Side-chain replacements in a nanobody modelled against ferrous iron transport protein A

The site on ferrous iron transport protein A from Bacillaceae posed a mixed chemical problem. A binder had to cover nonpolar side chains on both helices and strands while accommodating the charged arginines among them. The effects on binding were forecast from computer-built interfaces, so neither structures nor outcomes were measured.

Target sequence: MLYLHELKIGESAQILDLKETHALIQARLHHLGISEACKVCMKNKLPFGGPCMIECGGQCISMRQNDLKAIRVSKI

Starting nanobody (VHH): QVQLQESGGGLVQAGGSLRLSCTASGRTSSLDAMGWFRQAPGKEREFVATVNVGFGRTDYADSVKGRFTISRDNAKNTVYLQMNSLKPEDTAVYYCAAGFMAVGRDASFYDYWGQGTQVTVSS

In silico complex, binder last:
């Protein structure tokens, strides 16, 4: 079982489940066009639990690691 | 809540420069992006530039690329828009915008807005 915060820089994965994220985060991701089955890439991670930069569909978003812990993925 | 205050607008001749500032106050630790939109009379609000707060990644509308530069002073919670080589087409009210996870060009992804500052470029 793999969660999005566990992805290393340069690795890609497919989103399997967003349902355990906070409702505001789910709504914002859907607004940005990010949903289950989307392919994501970990582009950057700030150290010591800092935010991560995720690329999906050619756009990059900044997300806190705690929010990524609730997103289940399958490594590609 | 977050409040945004713009400054630096004014009248400038074509070819000239202006620097806009926007200072955020309130619960600013939740912000992921700050940026600028503009609206000319009779037109829809359009994206100008944005910067990611944590990573410093920027994006620009094609019409301003190479002429405008967005930057941020994290210590002051302030974003700047340096506008060079101004054209009459740049005349508009410029709005500061901010949001969380907001790295897109669509205004609906920005949660907080300033009151706007007028920029007028004379020919």
């Amino acid at each position: 079982m793999l969660y999005l915060h566990e992805l290393k820089i340069g690795e890609s994965a497919q989103i399997l489940d967003l349902k355990e994220t906070h409702a505001l985060i789910q709504a914002r991701l859907h607004h940005l066009g990010i949903s289950e089955a989307c392919k994501v890439c970990m582009k950057n991670k700030l150290p010591f639990g800092g935010p991560c930069m995720i690329e999906c569909g050619g756009q990059c978003i900044s997300m806190r690691q705690n929010d990524l812990k609730a997103i289940r993925v399958s490594k590609i | 809540q977050v409040q945004l205050q713009e400054s630096g607008g004014g009248l400038v001749q074509a070819g000239g420069s202006l620097r806009l500032s926007c200072t955020a106050s309130g619960r600013t630790s939740s912000l992921d992006a700050m940026g600028w939109f503009r609206q000319a009379p009779g037109k829809e609000r359009e994206f100008v530039a944005t910067v990611n707060v944590g990573f410093g990644r920027t994006d620009y509308a094609d019409s301003v690329k190479g002429r405008f530069t967005i930057s941020r002073d994290n210590a002051k919670n302030t974003v700047y828009l340096q506008m060079n080589s101004l054209k009459p087409e740049d005349t508009a009210v410029y709005y500061c915008a901010a949001g969380f996870m907001a790295v897109g060009r669509d205004a609906s992804f920005y949660d907080y807005w300033g009151q706007g500052t007028q920029v007028t470029v004379s020919s």

Residues are numbered sequentially along each chain, not by an antibody scheme, and every replacement was in the binder's CDR loops. In the starting model, CDR2 met the target's strands through Phe55 and Arg57. CDR3 reached the helical face through Phe100, Met101, Phe109 and Asp111, with Val103 on a strand. In CDR1, the backbone of Ser30 hydrogen-bonded to target Arg64. This design was the first running best.

Trial 1. F55Y in CDR2 and F109E in CDR3 were predicted to diminish binding. Phe55 had covered a strand patch including target Leu46, Pro51 and Met53, while Phe109 had rested on target His31 and Leu32. A hydroxyl or a charge may have been costly on these largely nonpolar surfaces, but the variant could not be placed reliably.

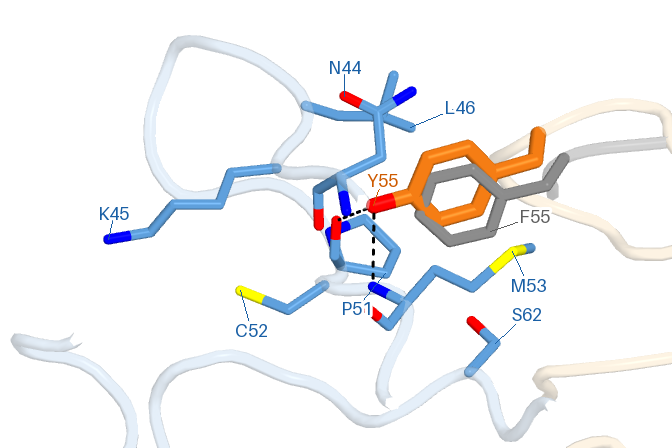
F55Y near target Leu46, Pro51 and Met53, with the old side chain in gray, the new one in orange and target residues in blue. Dashes in these pictures mark polar contacts in a single prediction; the discussion ignores those that don't recur across predictions.

Trial 2. With S108L and D111H in CDR3, the design ranked lower. Ser108 had only grazed target His31, whereas Asp111 had formed a salt bridge with target Arg28. Histidine cannot supply that negative charge, a plausible cause, although no dependable model of the complex emerged.

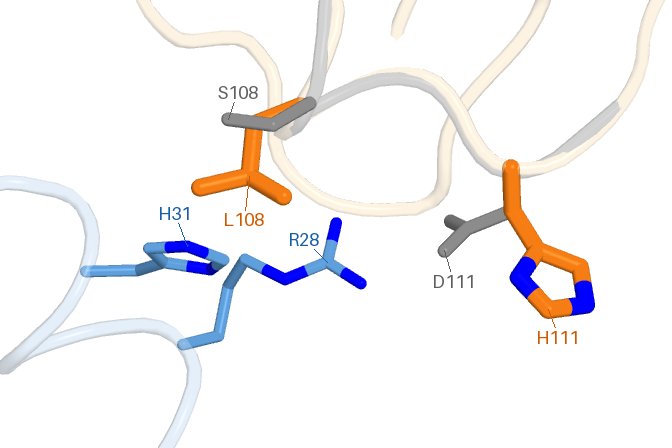
S108L and D111H, overlaid on the earlier pose, near target Arg28 and His31.

Trial 3. N52G in CDR2 and F100L in CDR3 gave a predicted loss. Asn52 had made marginal contact with target Met53 and Ser62, and Phe100 had lain against target Leu24 and Arg28. Both new residues were smaller, but an uncertain pose left the cause open.

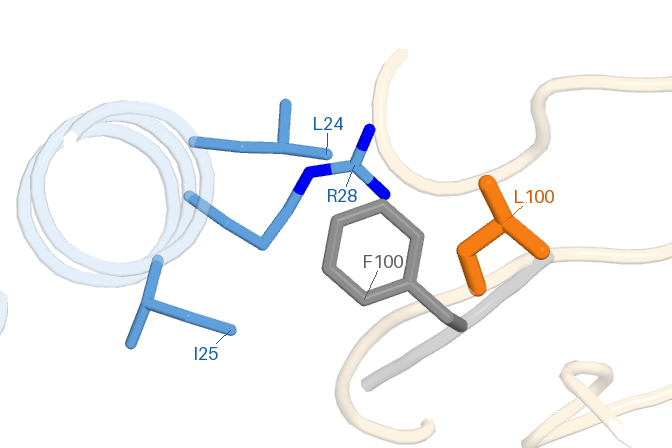
F100L, overlaid on the earlier pose, near target Leu24, Ile25 and Arg28.

Trial 4. N52E and F100Q left predicted affinity about unchanged. Glu52 remained as peripheral as asparagine, while Gln100 gave up the helix contacts and hydrogen-bonded to target Arg64. Binder Arg57 and Ala102 gained hydrogen bonds to the backbone of target Cys60 and Ser62, respectively, perhaps offsetting the lost packing. The starting design remained the running best.

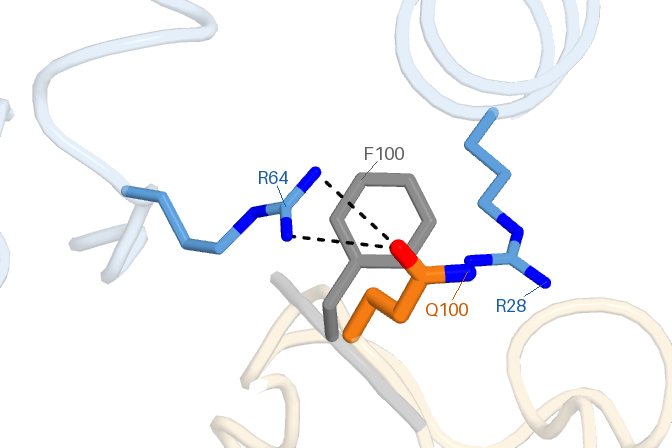
F100Q near target Arg28 and Arg64, with the old binder overlaid on the new pose.

Trial 5. The combination of S29G in CDR1, R57K and F100A was expected to be a weaker binder. Ser29 had brushed target Arg64, and Arg57 had lain on target Met53 and Cys60. Alanine also removed the ring at position 100. Reduced surface coverage was a possible explanation, though the binder's placement was unresolved.

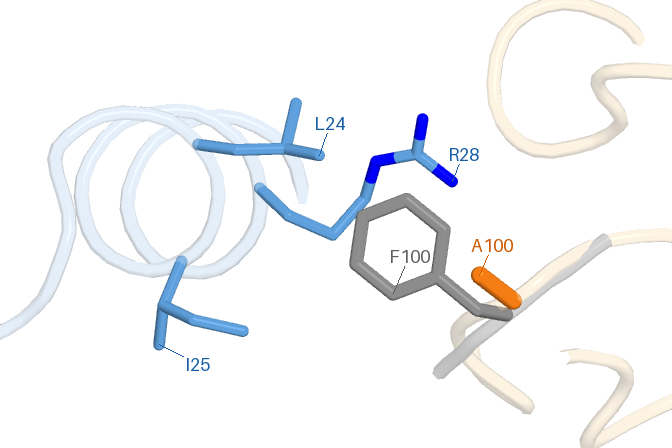
F100A, overlaid on the earlier pose, near target Leu24, Ile25 and Arg28.

Trial 6. A102Y and F109L, both in CDR3, were predicted to boost binding. Ala102 had lacked a consistent contact, whereas Tyr102 reached target Leu32. Leu109 no longer packed against target His31 but kept the Leu32 contact and the backbone hydrogen bond to target Arg28. Fuller burial of that leucine may have helped. Both replacements entered the running best.

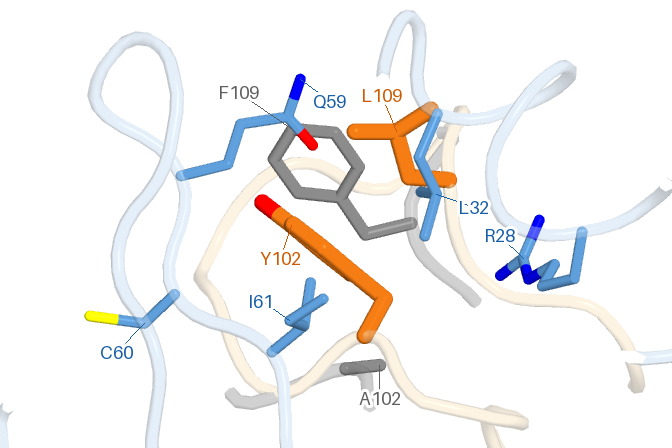
F109L and A102Y near target Arg28, Leu32 and Ile61, with the old binder overlaid on the new pose.

Trial 7. S29D, L31F and D32P in CDR1 produced no appreciable change in rank. Asp29 exchanged a backbone hydrogen bond for a salt bridge with target Arg64, and binder position 31 stayed out of steady contact. Pro32 met target Met63 and Arg64, where aspartate had met Ser62. Binder Phe100 meanwhile lost its hold on target Arg28, possibly cancelling any benefit. The replacements were not kept.

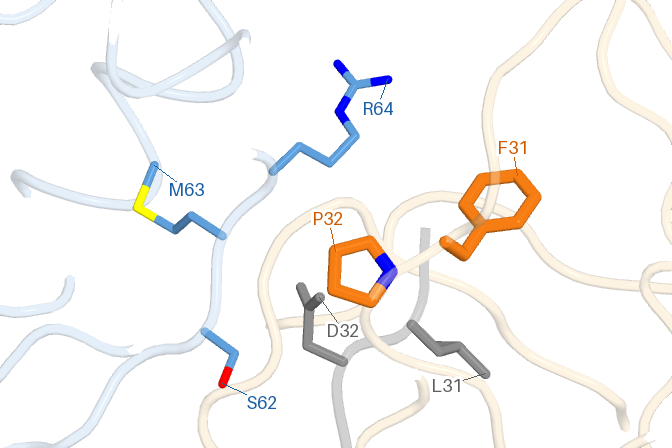
D32P and L31F near target Ser62, Met63 and Arg64.

Trial 8. After R57M and Y102R, predicted affinity decreased sharply. Arg57 had only skimmed target Asn44 in the running best, while Tyr102 had covered target Leu32. An arginine near that leucine and the positively charged target Arg28 may have been unfavorable, but no trustworthy pose was available to confirm this.

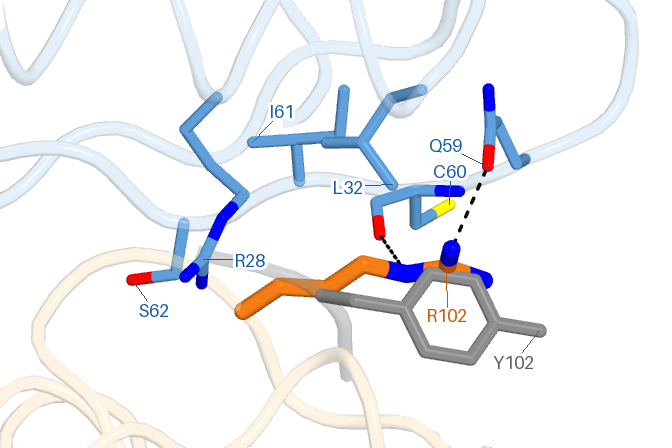
Y102R near target Arg28, Leu32 and Ile61.

Trial 9. The variant carrying D32N, F100P and Y102L ranked far lower. Binder Asp32 had touched target Ser62, and the two aromatic residues had covered the helical face. Proline restricts the backbone and could have disturbed the hydrogen bond from position 100 to target Arg28. Without a settled pose, the three effects could not be separated.

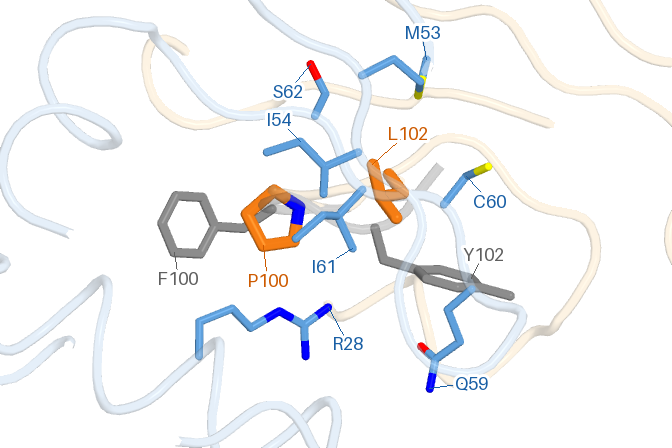
Y102L and F100P, overlaid on the earlier pose, near target Arg28, Ile61 and Ser62.

Trial 10. D32W in CDR1, with G54F and F55Y in CDR2, brought a large predicted loss. All three added bulk by the strands, where Asp32 had met target Ser62 and Gly54 had just reached target Leu46 and Pro51. Crowding around the patch occupied by Phe55 was plausible, although the complex was not modelled with confidence.

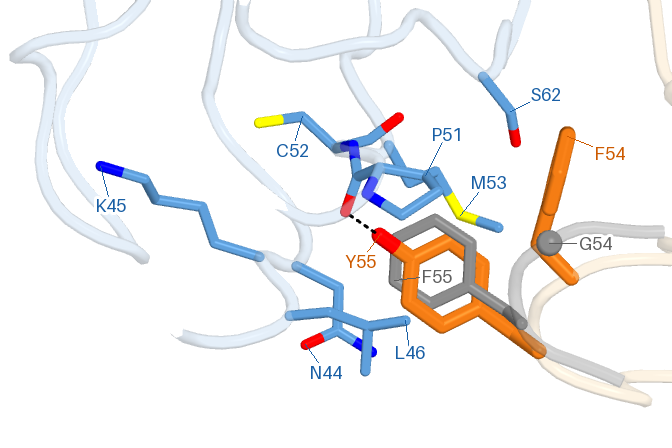
F55Y and G54F near target Leu46, Pro51 and Met53.

Trial 11. N52D and V103A increased predicted affinity substantially. Asp52 turned a marginal contact into a hydrogen bond with target Ser62, whose hydroxyl suits a carboxylate partner. Val103 had rested on target Cys60, whereas Ala103 sat against target Leu32 and Ile61, suggesting that a smaller residue fitted between helix and strand. Neither replacement was tested alone, and both joined the running best.

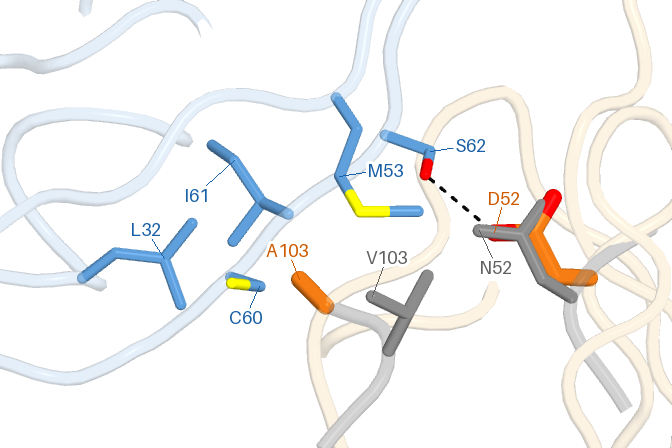
V103A and N52D near target Leu32, Ile61 and Ser62.

Trial 12. D52F, F100L and Y102S were predicted to diminish binding greatly. Phe52 lay on target Met53 and Ser62 but could not keep the side-chain hydrogen bond. Leu100 left the target's Leu24, Ile25 and Arg28. Tyr102 had by now paired backbone to backbone with target Ser62, whereas Ser102 hydrogen-bonded to target Arg28 and touched Met63. These new contacts apparently did not compensate.

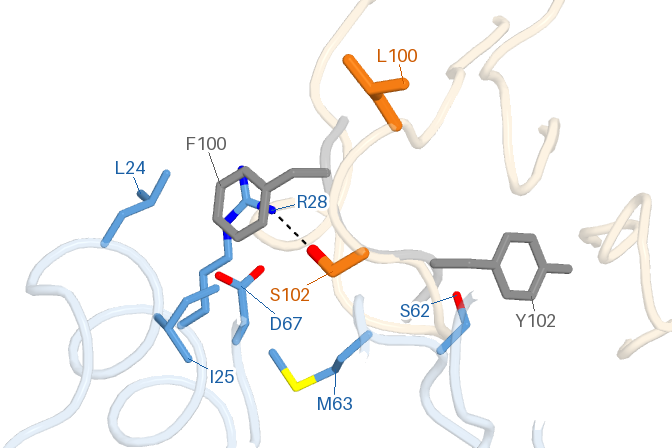
F100L and Y102S near target Leu24, Ile25, Arg28 and Ser62.

Trial 13. D52N together with F100I was expected to make a much weaker binder. Asn52 still hydrogen-bonded to target Ser62, but binder Arg57 stopped doing so. Ile100 kept target Leu24 and Ile25 while losing Arg28. The aspartate's charge may have helped position Arg57, although these modest contact changes did not fully explain so large a drop.

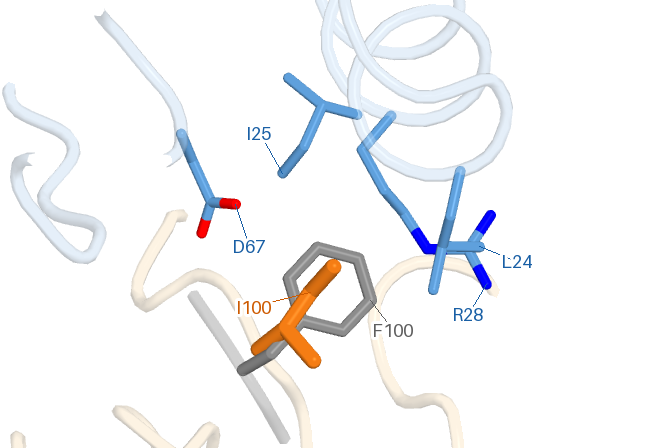
F100I near target Leu24, Ile25 and Arg28.

Trial 14. With F55P and Y102L, the design ranked far lower. Phe55 had spanned the strand patch from target Asn44 to Ser62, and Tyr102 had made the backbone bond with Ser62. Proline was unlikely to cover as much surface as the aromatic ring, though the variant's position on the target remained undetermined.

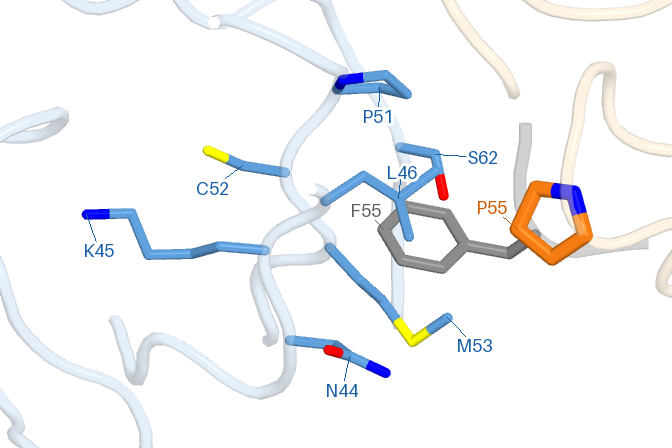
F55P, overlaid on the earlier pose, near target Leu46, Pro51 and Met53.

Trial 15. D32N alone gave a predicted gain. Binder Asp32 had hydrogen-bonded to the backbone of target Arg64, whereas Asn32 lay against target Met63. A neutral amide is probably cheaper to bury beside methionine than a carboxylate. The same replacement had appeared in trial 9, which pointed to its partners as the cause of that loss. Asn32 was carried into the running best.

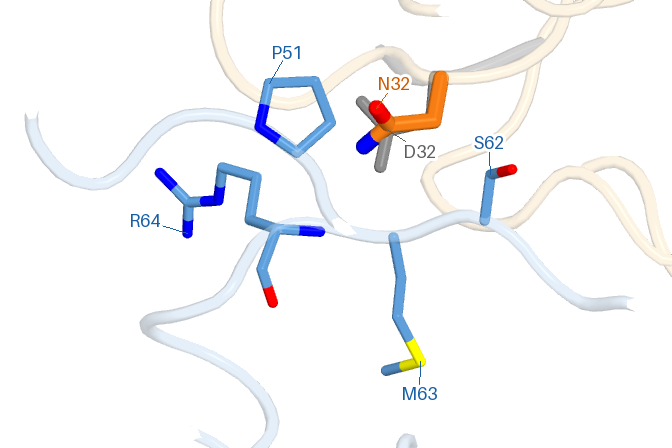
D32N near target Ser62, Met63 and Arg64.

Trial 16. S29F, R57K and L109F lowered predicted affinity. Phe29, like serine, scarcely reached target Arg64. Lys57 lost the arginine's packing on target Met53 and its hydrogen bond to Ser62, perhaps because lysine is shorter and lacks the flat guanidinium group. Phe109 touched target His31 and Leu32 but gave up the backbone bond to Arg28.

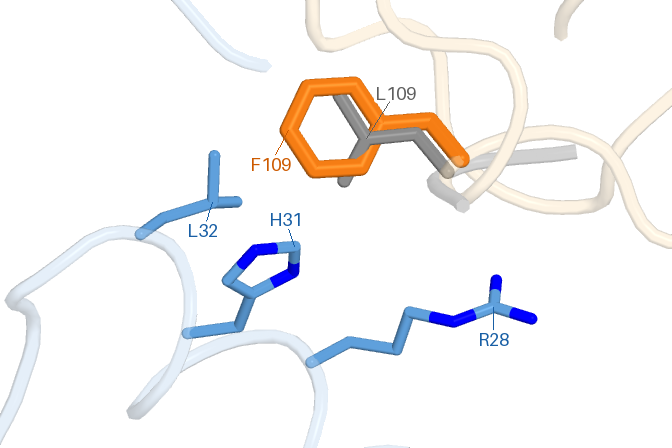
L109F near target Arg28, His31 and Leu32.

Trial 17. S30T in CDR1 and Y102L resulted in a large predicted loss. Ser30 had been only loosely associated with target Arg64, so suspicion fell mainly on replacing Tyr102, the backbone partner of target Ser62. As with the earlier Leu102 variants, no reliable pose was obtained.

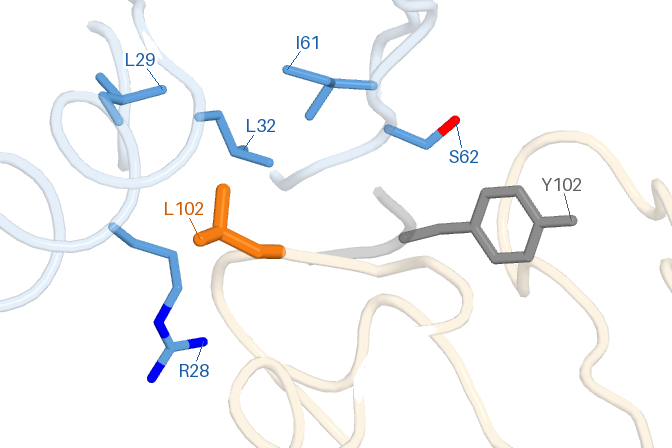
Y102L, overlaid on the earlier pose, near target Arg28, Leu32 and Ser62.

Trial 18. Y102I and L109T were predicted to weaken binding markedly. Thr109 preserved the leucine's contacts with target Arg28 and Leu32, but Ile102 lost the backbone bond and only grazed target Ile61 and Ser62. Binder Asn32, Arg57 and Ala103 also lost strand contacts. The tyrosine may therefore have helped hold CDR3 in place, even though the bond came from its backbone.

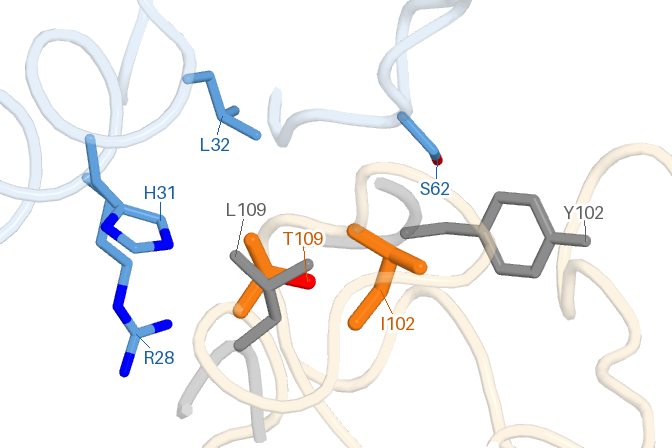
Y102I and L109T near target Arg28, Leu32 and Ser62.

Trial 19. The design with A33G in CDR1 and F100M and M101I in CDR3 ranked higher. Binder position 33 had no steady contact before or after. Met100 kept target Leu24 and Ile25 and exchanged Arg28 for His22, while Ile101 kept target Arg28, Ile61 and Met63 but left Leu29. Binder Asp106 and Leu109 gained contacts with target His31, although Leu109 lost its backbone bond to Arg28. Flexible methionine may have let the loop settle along the helix, but no replacement could be credited alone. All three were kept.

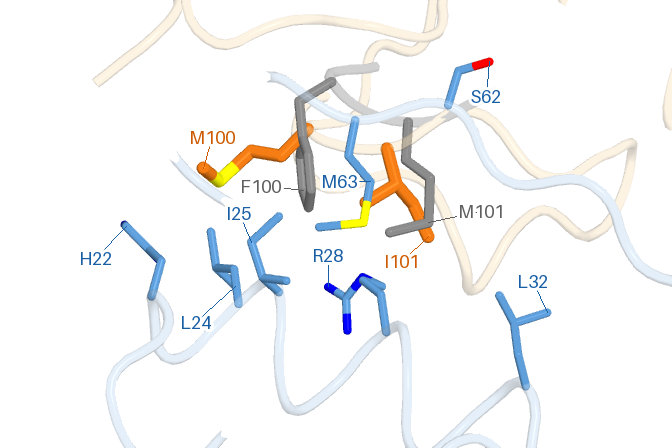
M101I and F100M near target His22, Leu24, Ile25, Arg28 and Met63.

The design from trial 19 was the overall best, ranking far above the start with a confidently predicted interface. It carried D32N, A33G, N52D, F100M, M101I, A102Y, V103A and F109L.

Final sequence: QVQLQESGGGLVQAGGSLRLSCTASGRTSSLNGMGWFRQAPGKEREFVATVDVGFGRTDYADSVKGRFTISRDNAKNTVYLQMNSLKPEDTAVYYCAAGMIYAGRDASLYDYWGQGTQVTVSS

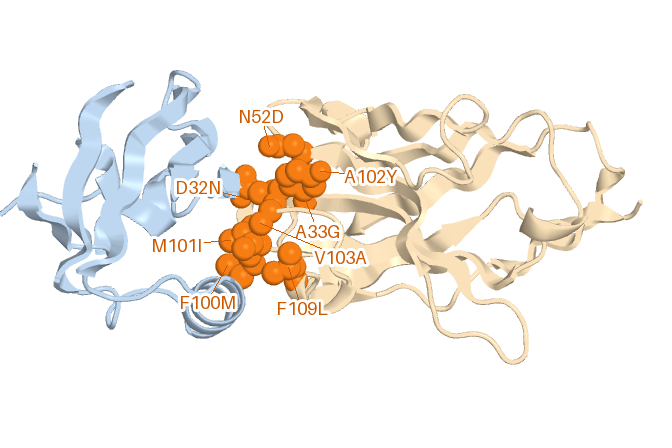
The final complex, with the target in pale blue, the binder in pale orange and side chains that differ from the start as orange spheres.

On the target's strands, the predictions favored binder Phe55 over Leu46, Pro51 and Met53. They also favored hydrogen bonds to target Ser62 from the side chains at Asp52 and Arg57 and the backbone of Tyr102, with a neutral Asn32 beside target Met63. Toward the helices, they favored nonpolar binder residues of matched size: Met100 on target Leu24 and Ile25, Ile101 between Arg28 and Met63, a small Ala103 between Leu32 and Ile61, and Leu109 on His31 and Leu32. Binder Asp111 supplied the countercharge to target Arg28, while Asp106 and Ser108 hydrogen-bonded to target His31.

The predictions argued against replacing binder Phe55, Arg57, Asp111 or, once installed, Asp52 and Tyr102, and against leucine, isoleucine, alanine or proline at position 100. Only the preference for Asn32 was isolated by a single replacement, so the others remain inferences from combined changes.